# Minibinder design against the HigA family antidote protein from Photorhabdus

The target is a HigA family addiction module antidote protein from Photorhabdus.

Target sequence: MRQAIVSHPGVMVSNMLEDLGVGVRQFAKNIGVTPATVSRFLSGKTALTPALAIQLSAALGSNPAFWMRLQTNYDLR

Starting binder: MSEKSEEELDLMIFAEFIDILVKYARKNPISKRKRRERRRRLRRIIEYLEYLIKKFSENPDVVAELKDAIESLKEFIEEEEEED

Predicted structure:
């Protein structure tokens, strides 16, 4: 059980989407990836890749380095 | 790395993530009913951030970042309510 304020990047994005009322299919369309790819990422099953970091940055903001840093911080734990 | 350093990093990341959340919300219009529901959820996030500020009050850098996150959420909520 995780008590962390910060978790896997995919889980963090999933929680954000729930807070905003955005469905997985709509999000996949917004960022230009398949629903299957998004679903695996949001579940925390797959690591954030540089390609996905670029797509997340374009859709959600910030920059690819921030997204990659999120993944690195998670992996170092 | 100490437990305090790890928590400080987590809080800074969380604050930046709130900013990302607000920016995405501004880009994604939704119905008025869904906007009210979303604002309710965002207010609960503000309450949680206020709790974290009290819990970590001895760390001024963390407090500043969390206050900035709260301000971003409040500005979004207030602007949206004026439009509705």
């Amino acid at each position: 059980m995780r008590q962390a304020i910060v978790s896997h990047p995919g889980v963090m994005v999933s929680n954000m989407l729930e807070d905003l009322g955005v469905g997985v299919r709509q999000f996949a369309k917004n960022i230009g990836v398949t629903p299957a790819t998004v679903s695996r990422f949001l579940s925390g099953k797959t690591a954030l890749t540089p390609a996905l970091a670029i797509q997340l940055s374009a859709a959600l903001g910030s920059n690819p380095a921030f997204w990659m840093r999120l993944q690195t911080n998670y992996d170092l734990r | 790395m100490s437990e305090k350093s790890e928590e400080e990093l987590d809080l800074m990341i969380f604050a930046e993530f709130i900013d990302i959340l607000v920016k995405y919300a501004r880009k994604n219009p939704i119905s008025k009913r869904k906007r009210r529901e979303r604002r309710r959820r965002l207010r609960r996030i503000i309450e949680y951030l206020e709790y974290l500020i009290k819990k970590f009050s001895e760390n001024p850098d963390v407090v500043a970042e969390l206050k900035d996150a709260i301000e971003s959420l409040k500005e979004f909520i207030e602007e949206e309510e004026e439009e509705d």

All structures and binding effects here are model predictions, and none is an experimental finding.

## Helix 1 and the contacts around target D19

Computationally, the binder carrying I to Y at position 13 and L to Y at position 21 binds less favorably than the running best, the starting design. Both changes lie in helix 1. Y13 trades target V6 for F66, R69 and N73 while keeping L70, and Y21 adds a hydrogen bond to target D19 beside its contacts with M16 and L20. Binder R38 loses target L20, so the rings may crowd their neighbors, though neither can be singled out.

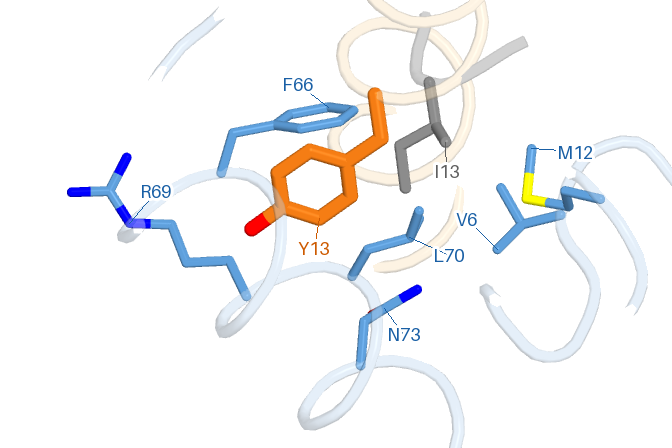
I to Y at position 13 near target V6, F66, R69, L70 and N73, with the old side chain gray, the new one orange and target residues blue. Each close-up shows one of several predicted models, with close polar atoms joined by dashes; some don't hold up in repeat predictions, and the text doesn't count them.

F to Y at position 14 and K to E at position 67 on the binder: predicted binding is flat against the running best. Either ring rests on target I5, and position 67, in helix 3, makes no lasting target contact with either charge. Neither change is kept.

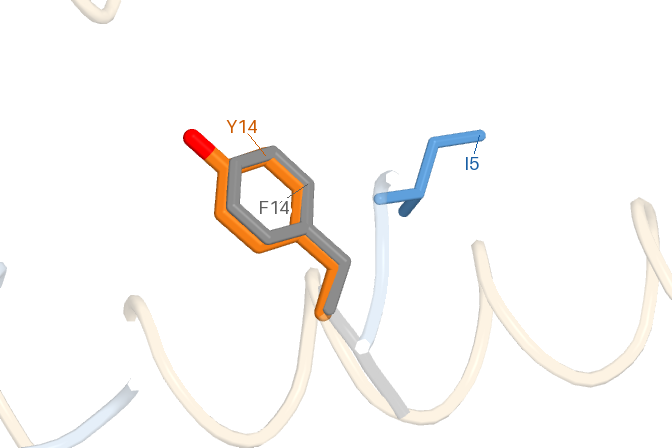
F to Y at position 14 beside target I5.

For R to Q at position 41, the computed outcome is strongly negative against the running best. From helix 2, R41 lies against target D19 and hydrogen bonds to the backbone of E18 and D19. The shorter, neutral glutamine probably cannot replace those bonds, but this variant has no reliable modelled placement, so its contacts are unknown.

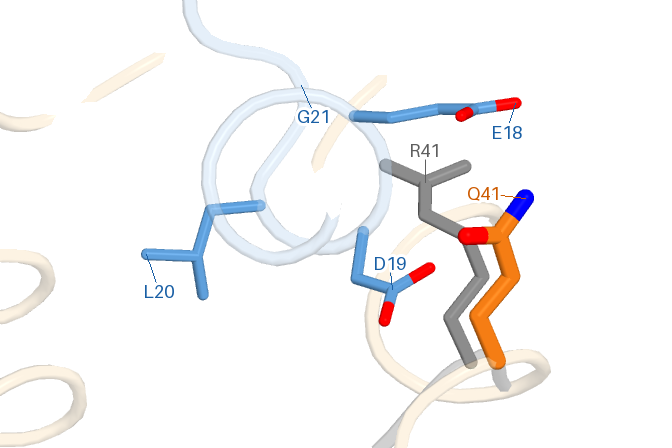
R to Q at position 41 near target E18, D19, L20 and G21.

The binder carrying L to F at both positions 11 and 21 is predicted to bind less favorably than the running best. F11 meets target I5 as leucine does, while F21 reaches beyond M16 and L20 to V13, L17 and L60. Binder Y24 loses target L20, however, and R41 loses its bond to the E18 backbone. The added bulk may gain its contacts at the neighbors' expense.

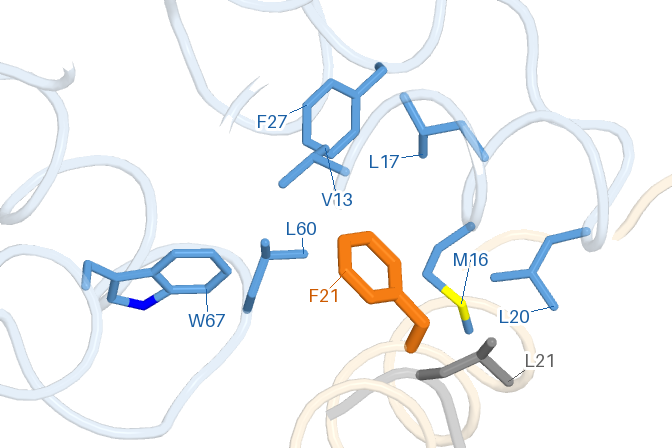
L to F at position 21 among target V13, M16, L17, L20 and L60.

F to Y at position 14, this time alone: predicted binding is level with the running best. The ring stays on target I5, and the hydroxyl finds no partner. Binder E6 loses its salt bridge to target R77 at no evident cost, and F14 stays.

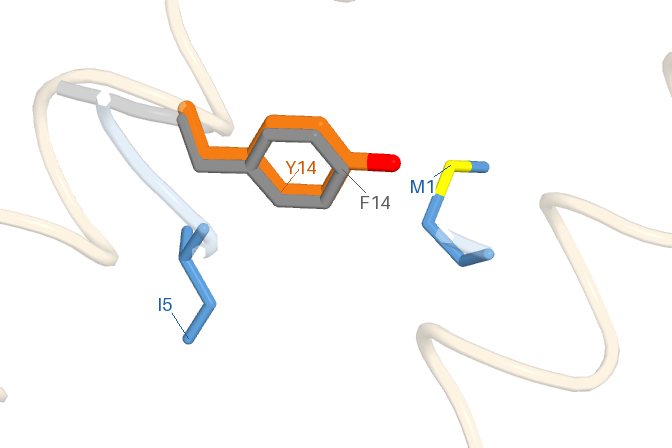
F to Y at position 14 near target M1 and I5.

With L to R at position 21 and R to K at position 38, the computed outcome is negative against the running best. R21 keeps target M16 and forms a salt bridge with D19 but gives up L20, which position 38 in helix 2 still touches. The charge pair may be a poor trade for nonpolar contact, although the two changes are not separated.

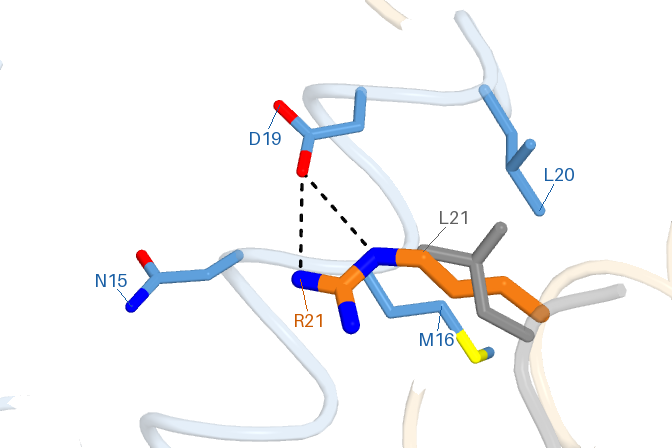
L to R at position 21 near target M16, D19 and L20.

Computationally, the binder carrying Y to E at position 24 compares unfavorably with the running best. Y24, late in helix 1, covers target L20, F27, A59 and L60 and hydrogen bonds to N30. Glutamate keeps a bond to N30 and touches V22 but leaves that nonpolar patch. The binder shifts and its F17 loses target M12, suggesting that the ring helps seat the helix.

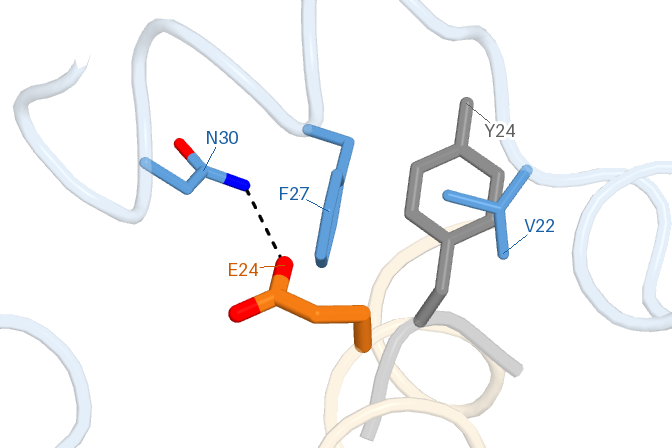
Y to E at position 24 near target V22, F27 and N30, with the old binder laid onto the new pose.

## The target's F66–N73 helix, N-terminal loop and D19

I to L at position 13 on the binder: predicted binding is sharply up, and this variant becomes the running best. Isoleucine touches target V6 and L70, whereas leucine lies along F66, R69, L70 and N73, and binder D10 gains a hydrogen bond to N73. Leucine branches farther from the backbone and favors helices, which may improve the fit. Y13 reaches the same residues in a variant that fares worse, so reaching them is no guarantee.

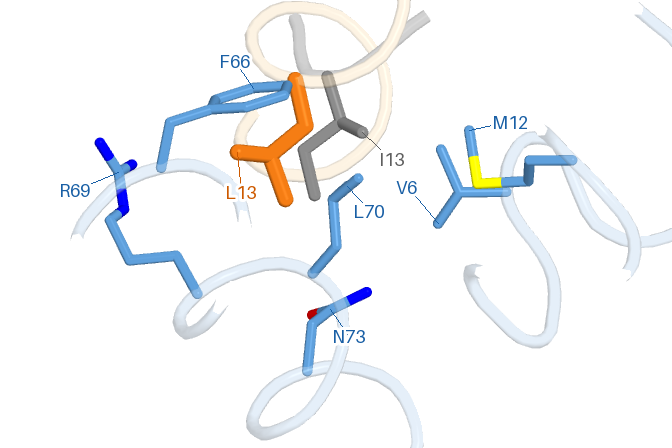
I to L at position 13 near target V6, F66, R69, L70 and N73.

For E to K at position 6 and D to E at position 10, the computed outcome is positive against the running best, and both are carried forward. These early helix 1 positions give up their salt bridges to target R77. K6 hydrogen bonds to N73, while E10 keeps I5, V6 and N73 and adds a salt bridge to R2 and a bond to the I5 backbone. Glutamate's extra reach plausibly suits this loop, but the credit belongs to the pair.

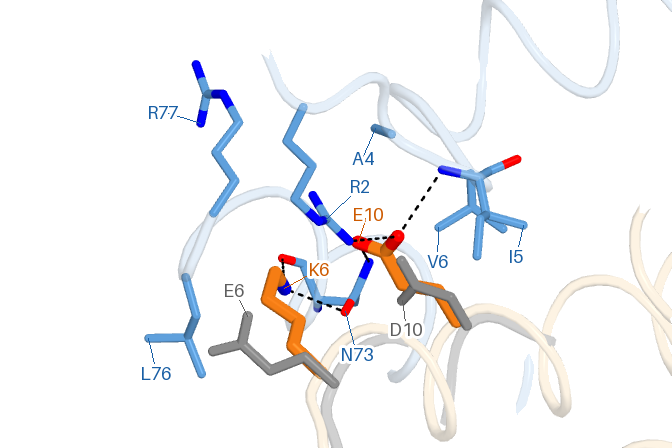
D to E at position 10 and E to K at position 6 near target R2, I5, V6, N73 and R77.

The binder carrying I to R at position 45 is predicted to bind far less favorably than the running best. In helix 2, I45 only grazes target D19, while arginine forms a salt bridge with it. Elsewhere, binder E10 loses its bond to target N73 and binder N28 loses V22. The contacts do not explain so large a drop, though a second arginine beside R41 may be hard to accommodate.

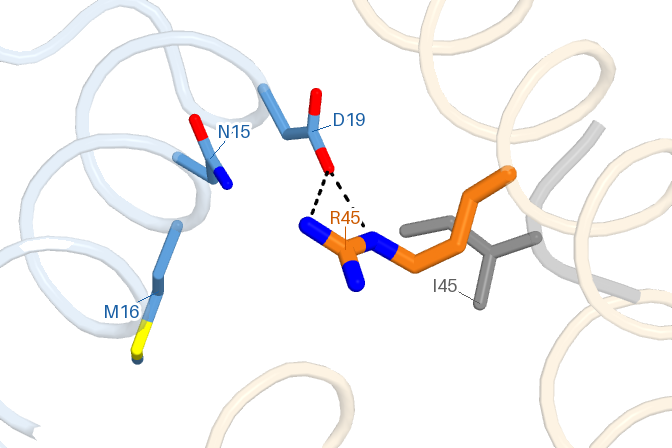
I to R at position 45 near target N15, M16 and D19.

E to R at position 10 and A to P at position 25 on the binder: predicted binding is far below the running best, and no dependable complex emerges. Arginine would put a like charge where E10 pairs with target R2. Proline replaces an alanine resting on target L20 and could distort helix 1. Either could account for the result.

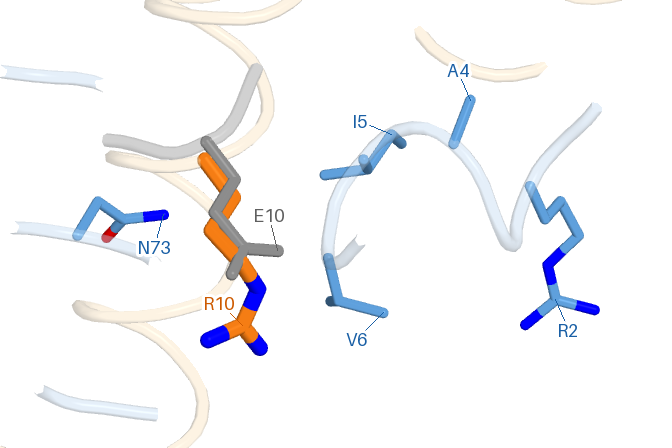
E to R at position 10 near target R2, I5, V6 and N73.

## The patches around target I5, L20 and F66

With L to A at position 11, L to M at position 21 and N to F at position 28, the computed outcome is positive, and all three enter the running best. A11 retains only a light touch on target I5. M21 meets M16 and L20 as leucine does, perhaps fitting more easily because it is flexible. F28, in the loop after helix 1, lies against target N30 in place of hydrogen bonding to it. Binder E16 also gains a salt bridge to target R69, and K23 a bond to the G61 backbone. No variant isolates the source of the gain.

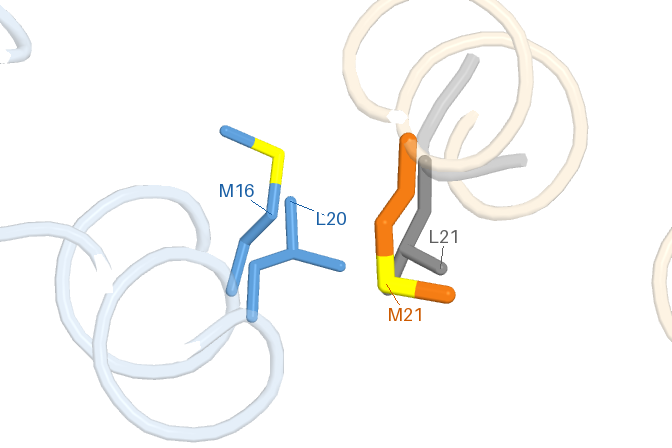
L to M at position 21 beside target M16 and L20.

Computationally, the binder carrying E to A at position 7 binds comparably to the running best. E7 in helix 1 forms a salt bridge with target R2, whereas alanine just brushes R2 and I5. Binder E3 and E10 also pair with R2, which may make this bridge dispensable. E7 is retained.

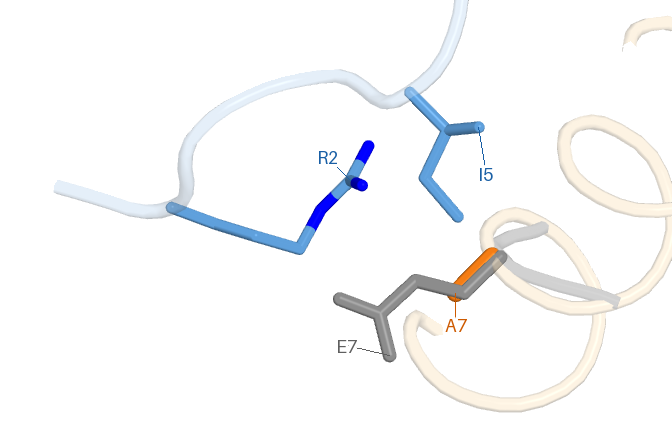
E to A at position 7 near target R2 and I5.

A to Q at position 11, K to P at position 34 and L to M at position 42 on the binder: predicted binding is down against the running best. Q11 and P34 lose faint contacts with target I5 and G21, respectively. M42 in helix 2 extends from a light touch on L20 to contact with M16, D19 and L20. Binder E3, E7 and E10 all lose their salt bridges to target R2, which may outweigh that gain, but the responsible change is unclear.

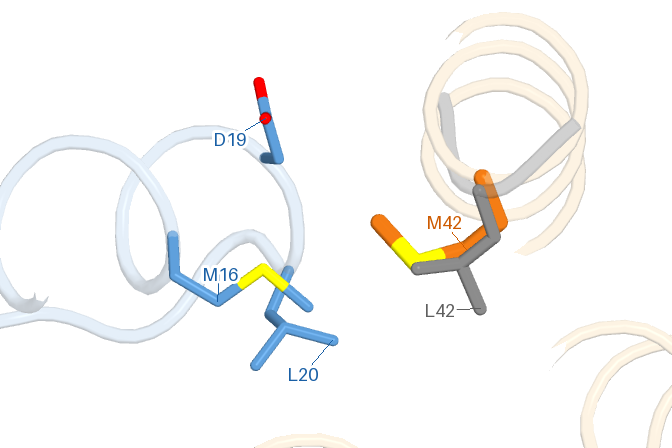
L to M at position 42 near target M16, D19 and L20.

For I to T at position 20, the computed outcome is flat against the running best. From the middle of helix 1, isoleucine touches target L60, S62, F66 and W67, while the smaller, polar threonine keeps only L60. The contacts do not explain why this costs so little. I20 stays.

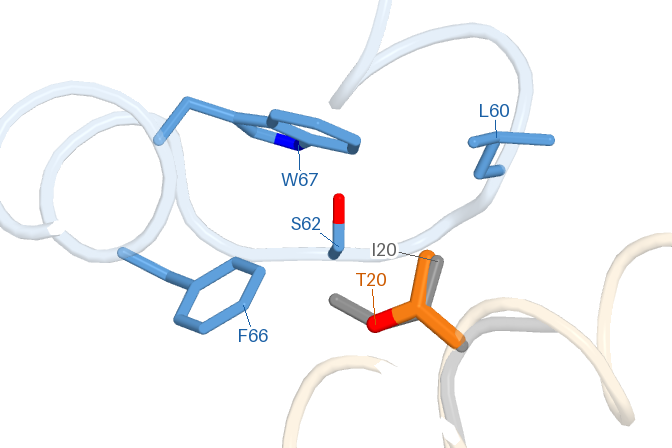
I to T at position 20 near target L60, S62, F66 and W67.

The binder carrying L to V at position 13, F to L at position 14 and F to H at position 28 is predicted to bind far less favorably than the running best. V13 keeps target F66 and L70 but trades N73 for V6, a residue the original isoleucine also touches. L14 keeps I5 and loses V6, and H28 adds a hydrogen bond to N30. Binder E3 and E10 lose their bridges to target R2, and E16 its bridge to R69. The earlier isolated change at position 13 makes valine a reasonable suspect, without clearing the others.

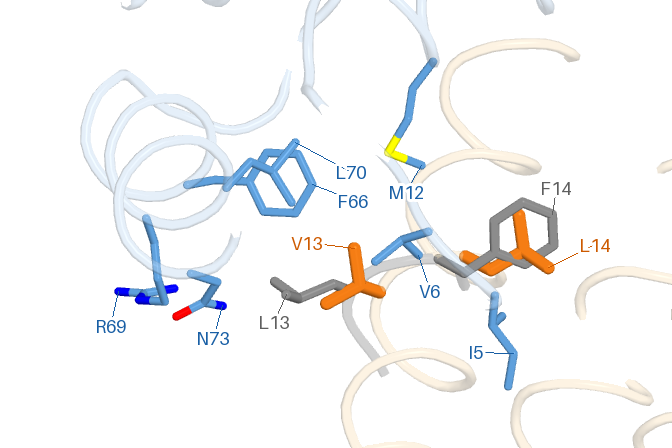
L to V at position 13 and F to L at position 14 near target I5, V6, F66, L70 and N73.

A to L at position 25 on the binder: predicted binding is unchanged from the running best. Leucine firms up a marginal contact with target L20, while binder Y24 loses target V22 and binder I45 loses D19. These effects may cancel, and A25 is kept.

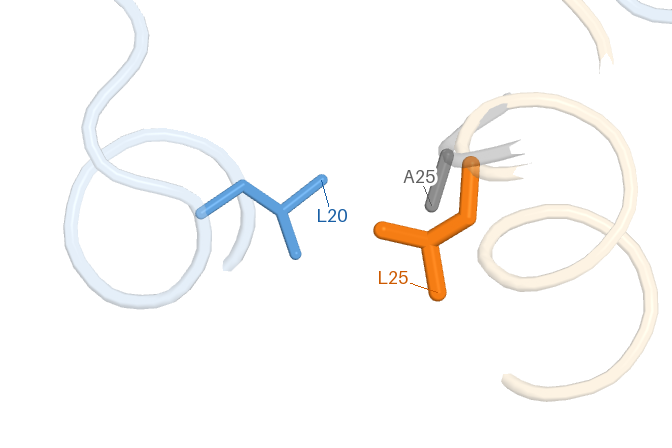
A to L at position 25 beside target L20.

With L to F at position 42, the computed outcome is negative against the running best. The ring makes fuller contact with target L20, but binder K23 loses its bond to the target G61 backbone, Y24 loses V22 and I45 loses D19. Extra bulk here may nudge both helices out of their preferred positions.

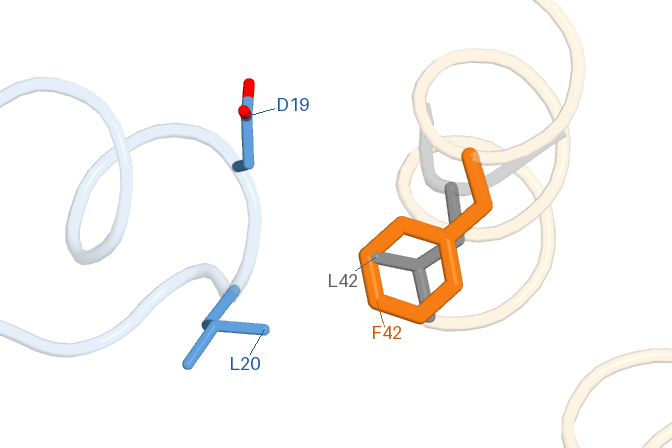
L to F at position 42 near target D19 and L20.

Computationally, the binder carrying E to L at position 16 and K to Y at position 27 binds about as well as the running best. L16 keeps target F66 without the salt bridge to R69, and Y27 loses lysine's bond to the A59 backbone with nothing in its place. Neither polar link from helix 1 appears essential, and neither change is adopted.

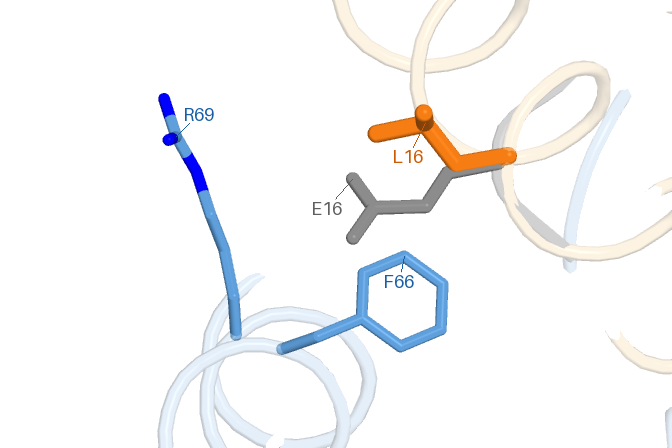
E to L at position 16 near target F66 and R69.

## The complete interface

The best design differs from the start at K6, E10, A11, L13, M21 and F28. It is predicted to bind far better than the starting binder, with a confidently modelled interface.

Final binder: MSEKSKEELEAMLFAEFIDIMVKYARKFPISKRKRRERRRRLRRIIEYLEYLIKKFSENPDVVAELKDAIESLKEFIEEEEEED

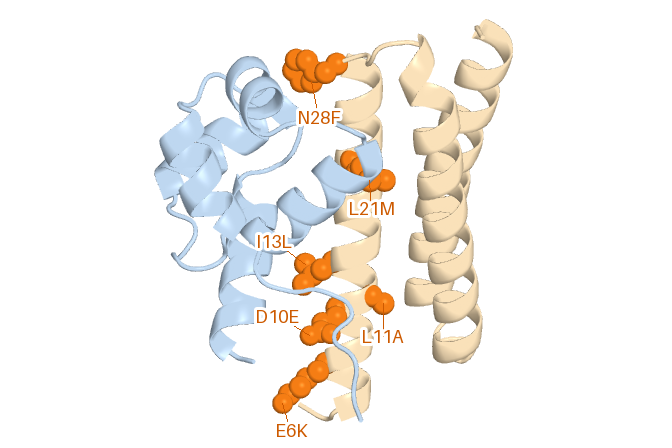
The whole final complex, with the target pale blue, the binder pale orange and side chains that differ from the start as orange spheres.

The predictions favor a helix that lays nonpolar side chains across the target. Binder L13, against target F66, L70 and N73, gives the clearest isolated gain. Y24 covers target L20, F27 and L60 while bonding to N30, and glutamate there is disfavored. F17, never varied, sits centrally on target M12, V13, M16, F66 and W67. Position 21 does best with methionine or leucine against target M16 and L20, though every change there comes with others. Position 14 accepts either phenylalanine or tyrosine on target I5, and position 20 tolerates threonine.

Among polar contacts, the predictions favor keeping binder R41 on the target's E18 and D19 backbone, and an acidic residue at position 10 facing target R2 and I5. The polar links from binder positions 7, 16 and 27 look more negotiable. They argue against arginine at position 45, phenylalanine at position 42 and, less certainly, rings or a positive charge at position 21 and proline within helix 1. Around target D19 and L20, added contact often comes with losses elsewhere, so the favored side chain is one that fits without displacing its neighbors.